# Design review: a minibinder for a Dickeya helix-turn-helix protein

The target was a helix-turn-helix domain-containing protein from Dickeya, and the sequence used may represent only one of its domains. The site was a largely helical surface mixing aromatic, basic and small polar side chains. Every structure and outcome below reflects how a structure prediction model saw the interface, and none was measured in a laboratory.

Target sequence: MKFHDDIVMDLKKWIASNLSEKIVIDVISERSGYSKWYVQRLFRKVTGITLATYVRQQRLSKASCELINTNHTIAYIALQNGFADQQTFHRVFARYYKQAPSKWRKNQSAGRG

Starting binder, 87 residues: MSEIEELVKKLEEIMDDDEEDDEGFEKKLKLLSKLAKLIIESKDPVKAMKELKKANPKLFEAALVEIAMEYGEYELAKKLYKEVMKQ

Here is the predicted structure of the unmutated complex.
């Protein structure tokens, strides 16, 4: 059956294009025409992780790259990746990567050099 | 207060707050699955769904999803949607 896997593939593409949005699920639901719960339930069924966890991981992955590849402030990177503020970003990033964003930038830049 | 009304109040407290982790998602799924089961087993599922839609359209849609996906009752979910949406 094509539909469930294809729908989730489209959801991943739309998530990637909307990581800066404050509430990604609202945009996805409106764009797809599916209810928020259906989108979340289907995503979890097909992928094994929640949509919210996937969005957070994608935001953190993108932010981790921006920390080492740009000179943007941590506050700017947090907002560009859909976090409400730098403090929230710092806490979530440190929990996920086991390092503060500033230390991540310093350590990875040193490793590149 | 009915068991359905108690579930609706619980769900209204958590539907927007716990969407960002797996534990919160599972809590919602458990309660929505229970709500769907109570509707399926009620004497008048169409009436129960009409009352749910009036009280909370978001939970109405979520209940239809779980009737279909959790319980495999796809034809019942279609029927309930049609009956509730018909004027």

The starting binder met the target with helices 2 and 4. Side chains from both gathered around target W37 and R41, while helix 2 also reached target R44, T50 and T53. Each design was built on, and compared with, the best one so far, called the working design. All substitutions were in the binder.

## 1. K28S

Under K28S, predicted affinity fell sharply. Binder K28, in helix 2, had rested against target W37, and with serine the complex could not be modelled with confidence. Lysine's long hydrocarbon stem can cover part of an indole ring, which serine was probably too short to do.

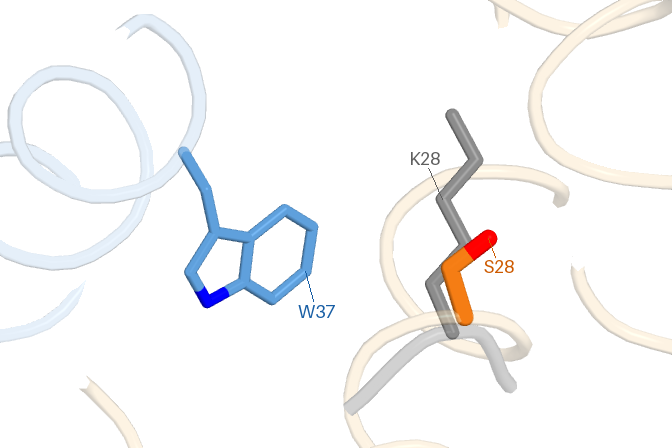
K28S beside target W37, with the old side chain in gray, the new one in orange and target residues in blue. Only one of the repeated predictions is pictured each time, with dashes for its possible hydrogen bonds; the description keeps to bonds found in a majority of the models.

## 2. E70R

E70R was predicted to be a strongly affinity-reducing change. Binder E70, in helix 4, had formed a salt bridge with target R41. The variant gave no dependable binding arrangement, plausibly because reversing the charge replaced that attraction with repulsion between arginines.

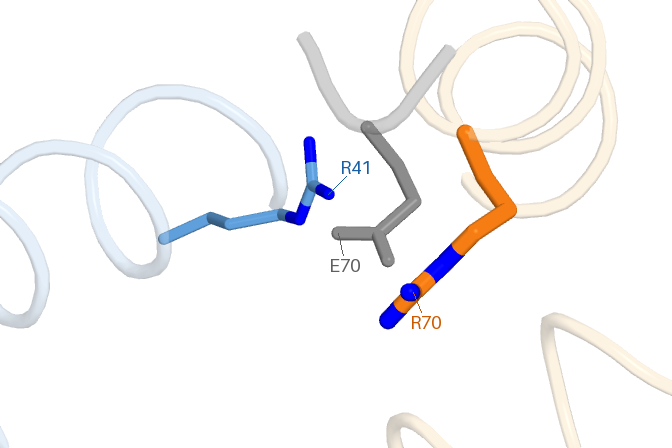
E70R near target R41.

## 3. V65Y

V65Y appeared detrimental to predicted binding. Binder V65, in helix 4, had fitted against target W37, Y38 and R41. Tyrosine kept Y38 and R41 but lost W37, and nearby binder M69 lost its own contacts with Y38 and R41. The larger ring seemed to cost both its own fit and its neighbour's.

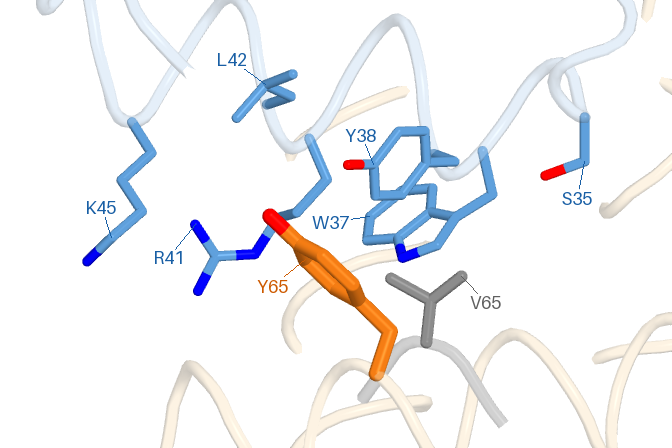
V65Y among target W37, Y38, R41 and neighbouring residues.

## 4. A62I

Predicted binding by the A62I variant resembled that of the working design. In helix 4, isoleucine touched target W37 just as alanine had, while binder V65 lost contact with target R41. The position apparently had room for more hydrophobic bulk but gained nothing from it, and alanine was kept.

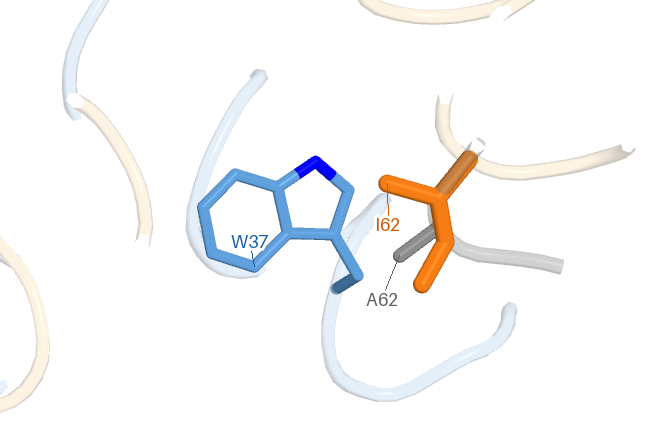
A62I beside target W37.

## 5. D22K

With D22K, computed affinity dropped steeply. Binder D22, in helix 2, had hydrogen-bonded to target T50 and T53 and lain against T50. The lysine variant could not be placed reliably on the target. A short carboxylate accepts hydrogen bonds well from threonine hydroxyls, a role that a long, positive side chain was unlikely to fill.

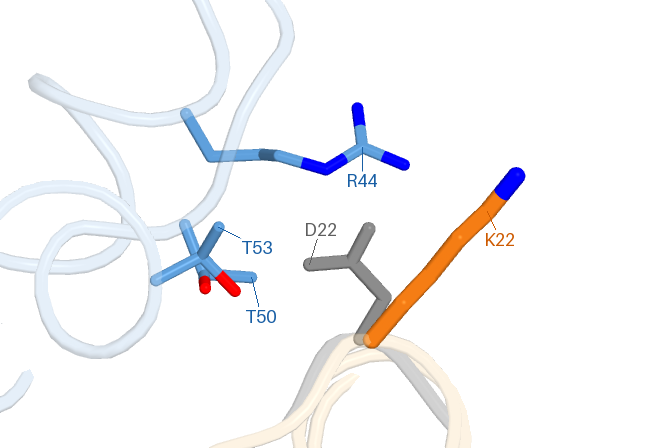
D22K, overlaid on the earlier design's pose, with target R44, T50 and T53.

## 6. L32R

In the modelled complex, L32R reduced affinity by a large margin. Binder L32, in helix 2, had formed part of the hydrophobic surface around target W37, and arginine left the binding mode uncertain. Although arginine can stack on tryptophan, this spot seemed better suited to a compact, nonpolar side chain.

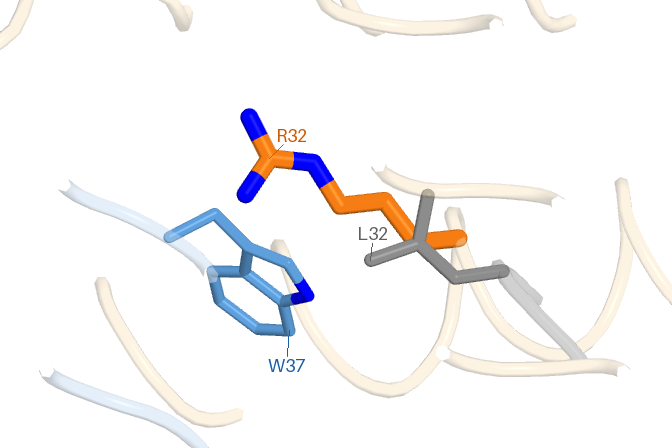
L32R beside target W37.

## 7. F25W

F25W appeared highly detrimental to predicted binding. Binder F25, in helix 2, had nestled among target W37, Q40, R41, R44 and T50. Tryptophan touched the same residues, and the only loss was the packing of binder D22 against target T50. The contacts did not explain so large a decline, though the bigger ring may have strained a close fit.

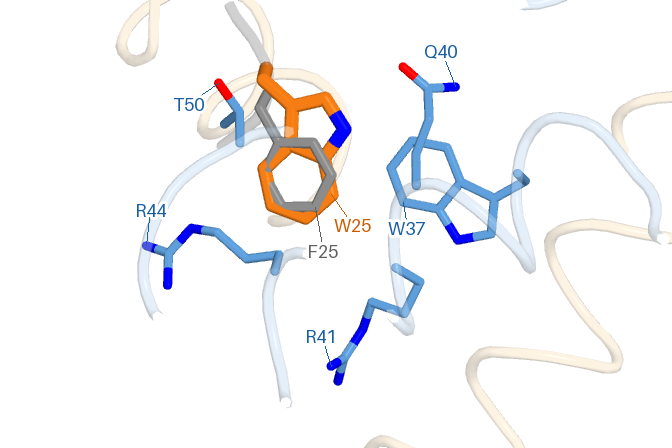
F25W among target W37, Q40, R41, R44 and T50.

## 8. E66V

Predicted binding by the E66V variant trailed far behind the working design. Binder E66, in helix 4, had hydrogen-bonded to target W37 while lying against target R41 and forming a salt bridge with it. No convincing complex emerged with valine, which could supply neither polar interaction. The carboxylate was probably valuable for linking these central target residues.

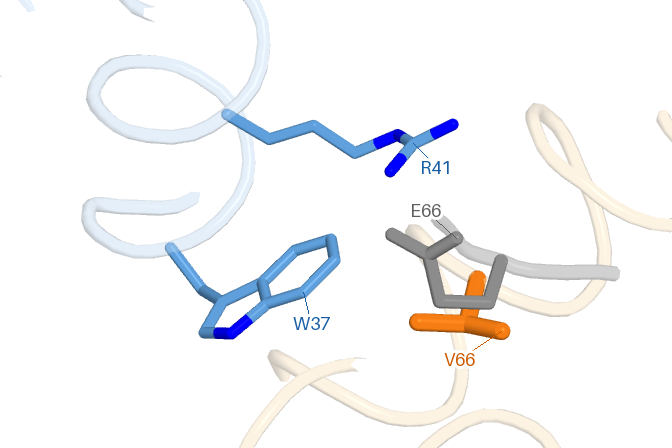
E66V near target W37 and R41.

## 9. L29Y and M69R

Under L29Y and M69R together, expected affinity moved sharply downward. Binder L29, in helix 2, had contacted target W37 and R41, and binder M69, in helix 4, had covered target Y38, R41 and L42. The pair yielded no trustworthy model of the complex. Tyrosine may have crowded the centre, or arginine may have been repelled by R41, but the two effects could not be separated.

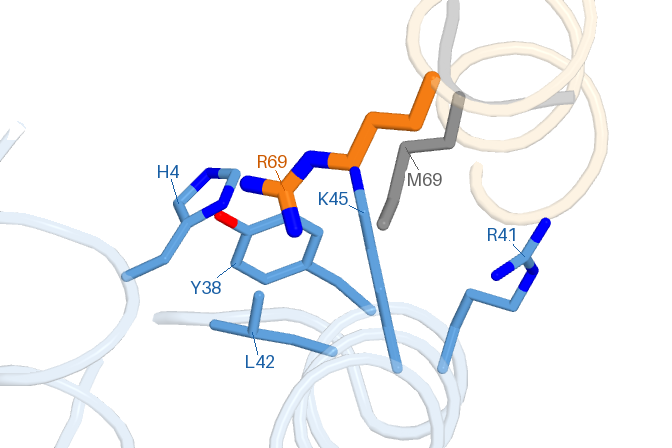
M69R, overlaid on the earlier design's pose, with target H4, Y38, R41, L42 and K45.

## 10. M15V and L32W

The combination of M15V and L32W was computed to weaken affinity greatly. Binder M15, in a loop, had only grazed target W37, whereas binder L32 had sat firmly against it. The variant's placement was unresolved. Like arginine in design 6, tryptophan may have been too large for position 32, although M15V could also have contributed.

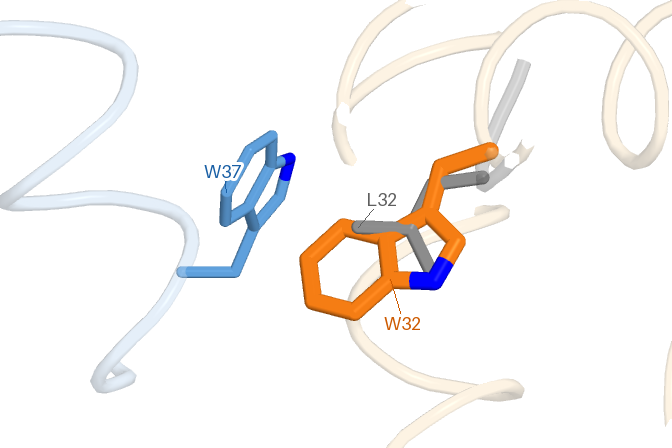
L32W beside target W37.

## 11. D22E and E61Y

Together, D22E and E61Y appeared very damaging to predicted binding. Binder D22 had held target T50 and T53 through hydrogen bonds, and binder E61, in helix 4, had lightly brushed target S35. No reliable complex was obtained. Glutamate preserved the charge at position 22, so its extra length may have spoiled the geometry, but the tyrosine might equally have been responsible.

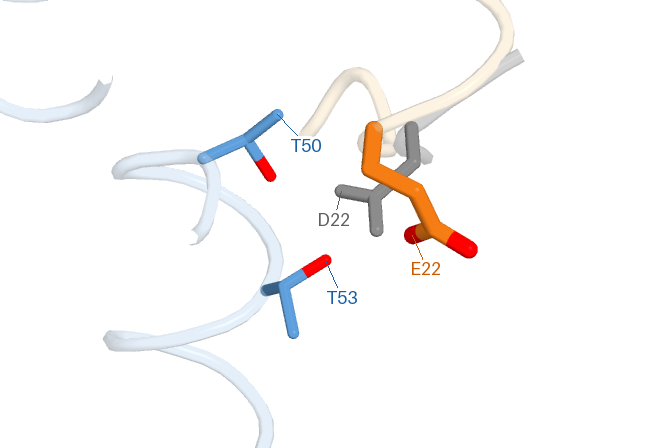
D22E, overlaid on the earlier design's pose, with target T50 and T53.

## 12. D21Y and V65W

Modelled binding with D21Y and V65W fell well short of the working design. Binder D21, in the loop before helix 2, had made only marginal contact with target R56, while binder V65 had sat against target W37, Y38 and R41. The variant had no well-defined position on the target. Crowding by tryptophan would agree with design 3, though D21Y could have shared the blame.

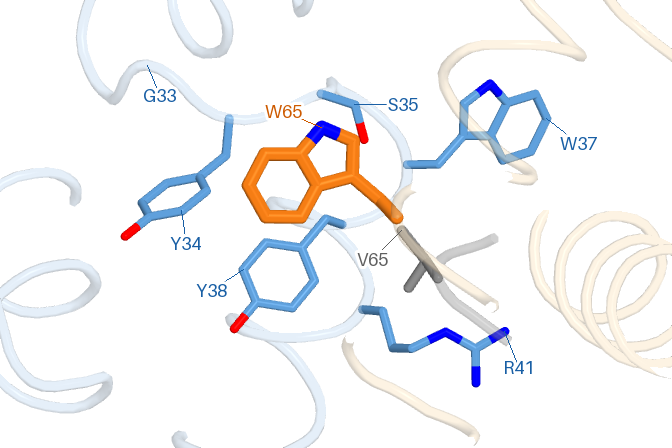
V65W near target S35, W37, Y38, R41 and neighbouring residues.

## 13. K28Y

K28Y moved predicted affinity far downward. Tyrosine might have stacked on target W37 in place of the lysine stem, yet the model found no arrangement it could trust. Taken with design 1, this suggested that lysine's reach, flexibility or charge supplied something that neither a small side chain nor an aromatic one could.

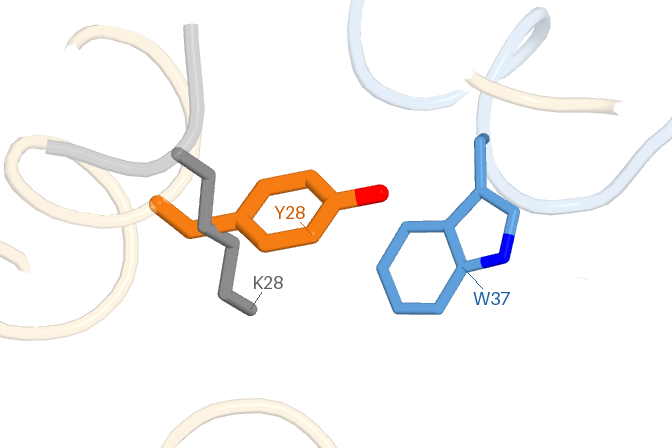
K28Y beside target W37.

## 14. D18N and M69F

The pairing of D18N and M69F was predicted to enhance affinity. Binder D18, in the loop before helix 2, had made no consistent contact, whereas asparagine hydrogen-bonded to target D26. An amide can donate a hydrogen bond to a carboxylate that aspartate would tend to repel.

In helix 4, phenylalanine kept methionine's contacts with target Y38, R41 and L42 and extended to target H4 and K45, suggesting room for a broad, uncharged ring. Either substitution, or both, could have produced the gain. Both were carried forward in the new working design.

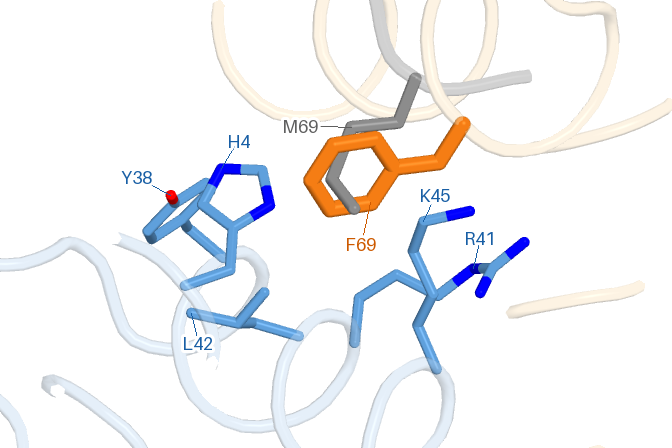
M69F among target H4, Y38, R41, L42 and K45.

## 15. D21M

D21M appeared strongly unfavorable for predicted binding. Binder D21 had scarcely touched target A52 in the working design, while methionine reached target I23, L51, A52 and V55. Binder E23 also gained a salt bridge with target R56, and binder L29 gained contact with target R44.

However, binder D22 lost its hydrogen bonds to target T50 and T53, and binder F69 lost target H4. Reaching the hydrophobic patch from position 21 apparently shifted the binder, at a cost greater than the new contacts repaid. Aspartate was retained.

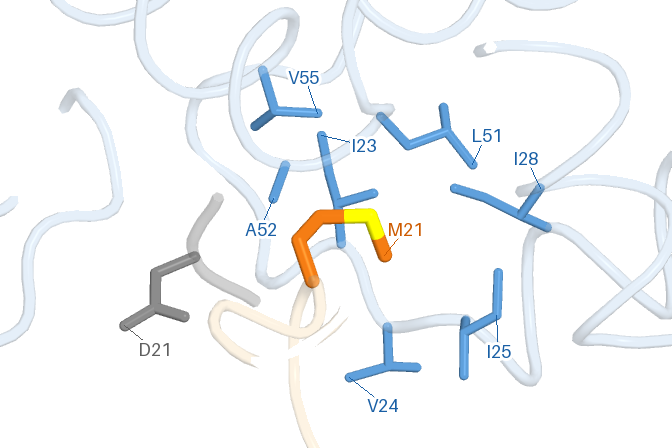
D21M, with the old binder overlaid on the new pose, near target I23, L51, A52, V55 and neighbouring residues.

## 16. E20L

Predicted binding by the E20L variant surpassed that of the working design. Binder E20, in the same loop, had only skimmed target I23, V24, I25 and A52, and leucine settled against all of them. Binder N18 also gained packing against target V24 and hydrogen bonds to the backbone of target I25, including one from its own backbone.

A nonpolar side chain probably suited this hydrophobic patch better than a carboxylate and helped seat the loop. Unlike D21M, it left the hydrogen bonds of binder D22 intact. E20L joined D18N and M69F in the working design.

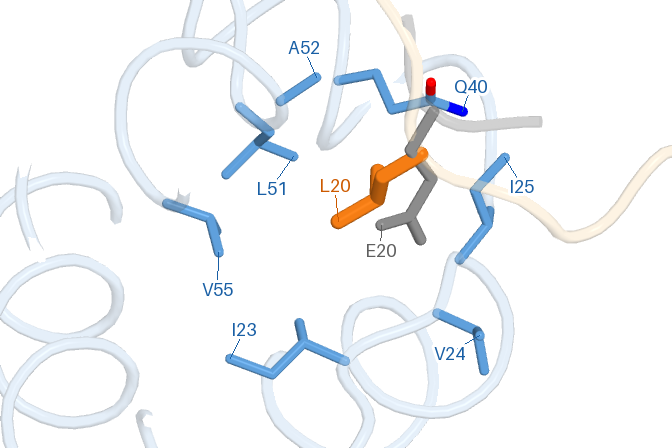
E20L near target I23, V24, I25, A52 and neighbouring residues.

## 17. F25S

Under F25S, modelled affinity declined severely. The ring of binder F25 had filled the space among target W37, Q40, R41, R44 and T50, and serine produced no credible complex. With both a larger and a smaller replacement faring badly, the site appeared closely matched to phenylalanine.

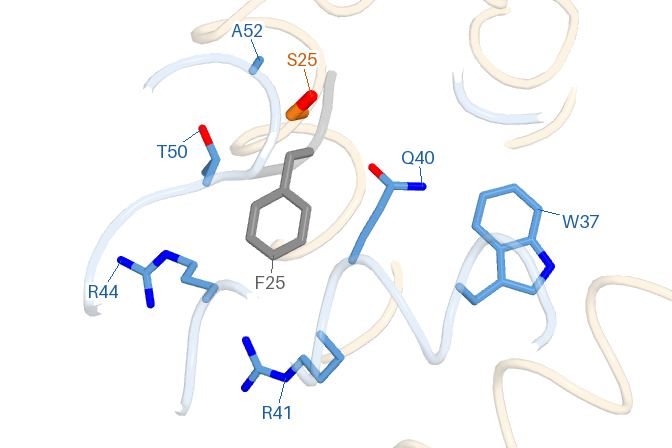
F25S among target W37, Q40, R41, R44, T50 and A52.

## 18. E66Y

E66Y was computed to be a heavily affinity-reducing change. In the working design, binder E66 had lain against target W37 and R41, hydrogen-bonding to the first and pairing with the charge of the second. With tyrosine, the binder could not be positioned with confidence. As with valine, the missing carboxylate was a likely cause, and a ring with a hydroxyl did not compensate.

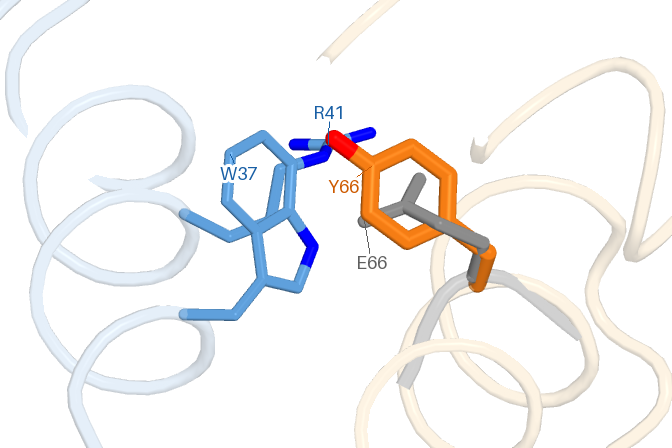
E66Y, overlaid on the earlier design's pose, with target W37 and R41.

## 19. L29N

L29N appeared detrimental to predicted binding. Binder L29 had packed against target W37 and R41, but asparagine kept only W37. Farther away, binder L20 lost target I23, V24 and I25 and gained target L51. A polar side chain probably filled the central space less well, and the disturbance seemed to spread to the loop. Leucine was kept.

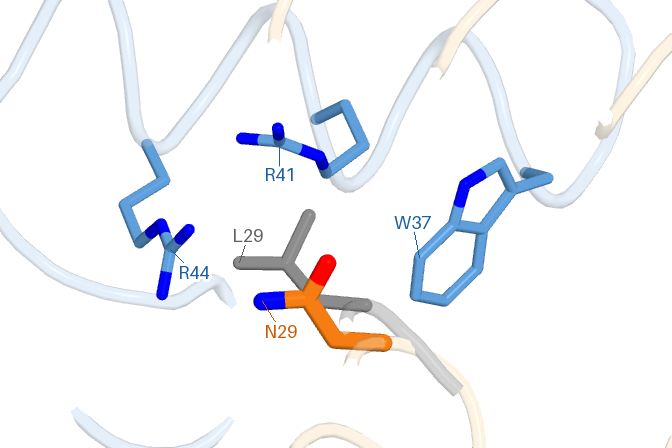
L29N near target W37, R41 and R44.

## The final design

The best design overall was design 16, carrying D18N, E20L and M69F. It was predicted to bind far better than the starting binder, and its interface was modelled with confidence.

Final sequence: MSEIEELVKKLEEIMDDNELDDEGFEKKLKLLSKLAKLIIESKDPVKAMKELKKANPKLFEAALVEIAFEYGEYELAKKLYKEVMKQ

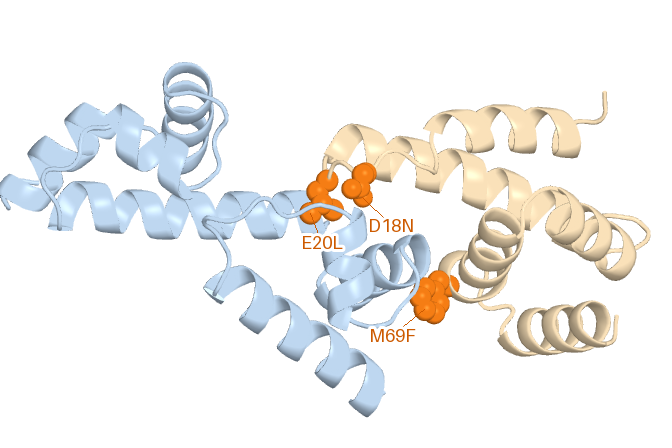
The final complex, with the target in pale blue, the binder in pale orange and side chains that differ from the start as orange spheres.

## What the predictions favored for this target

The predictions favored a close-fitting core around target W37 and R41. That meant phenylalanine at binder position 25, leucine at 29 and 32, lysine at 28 and a compact valine at 65, while position 62 accepted alanine or isoleucine. They also favored acidic partners: binder E66 for target W37 and R41, binder E70 for R41, and binder D22 for target T50 and T53. In the final model, D22 additionally paired with target R56.

The gains came at the edges. Leucine at binder position 20 suited the hydrophobic patch of target I23, V24, I25 and A52. Asparagine at 18, beside target I25 and D26, and phenylalanine at 69, over target Y38, R41, L42 and K45, were favored as a pair.

The predictions argued against reversing the charge at 22 or 70, removing the carboxylate at 66, resizing 25, putting a ring at 65, and placing small or polar substitutes against W37. They also disfavored new hydrophobic contacts, like those from methionine at 21, that came at the expense of established hydrogen bonds.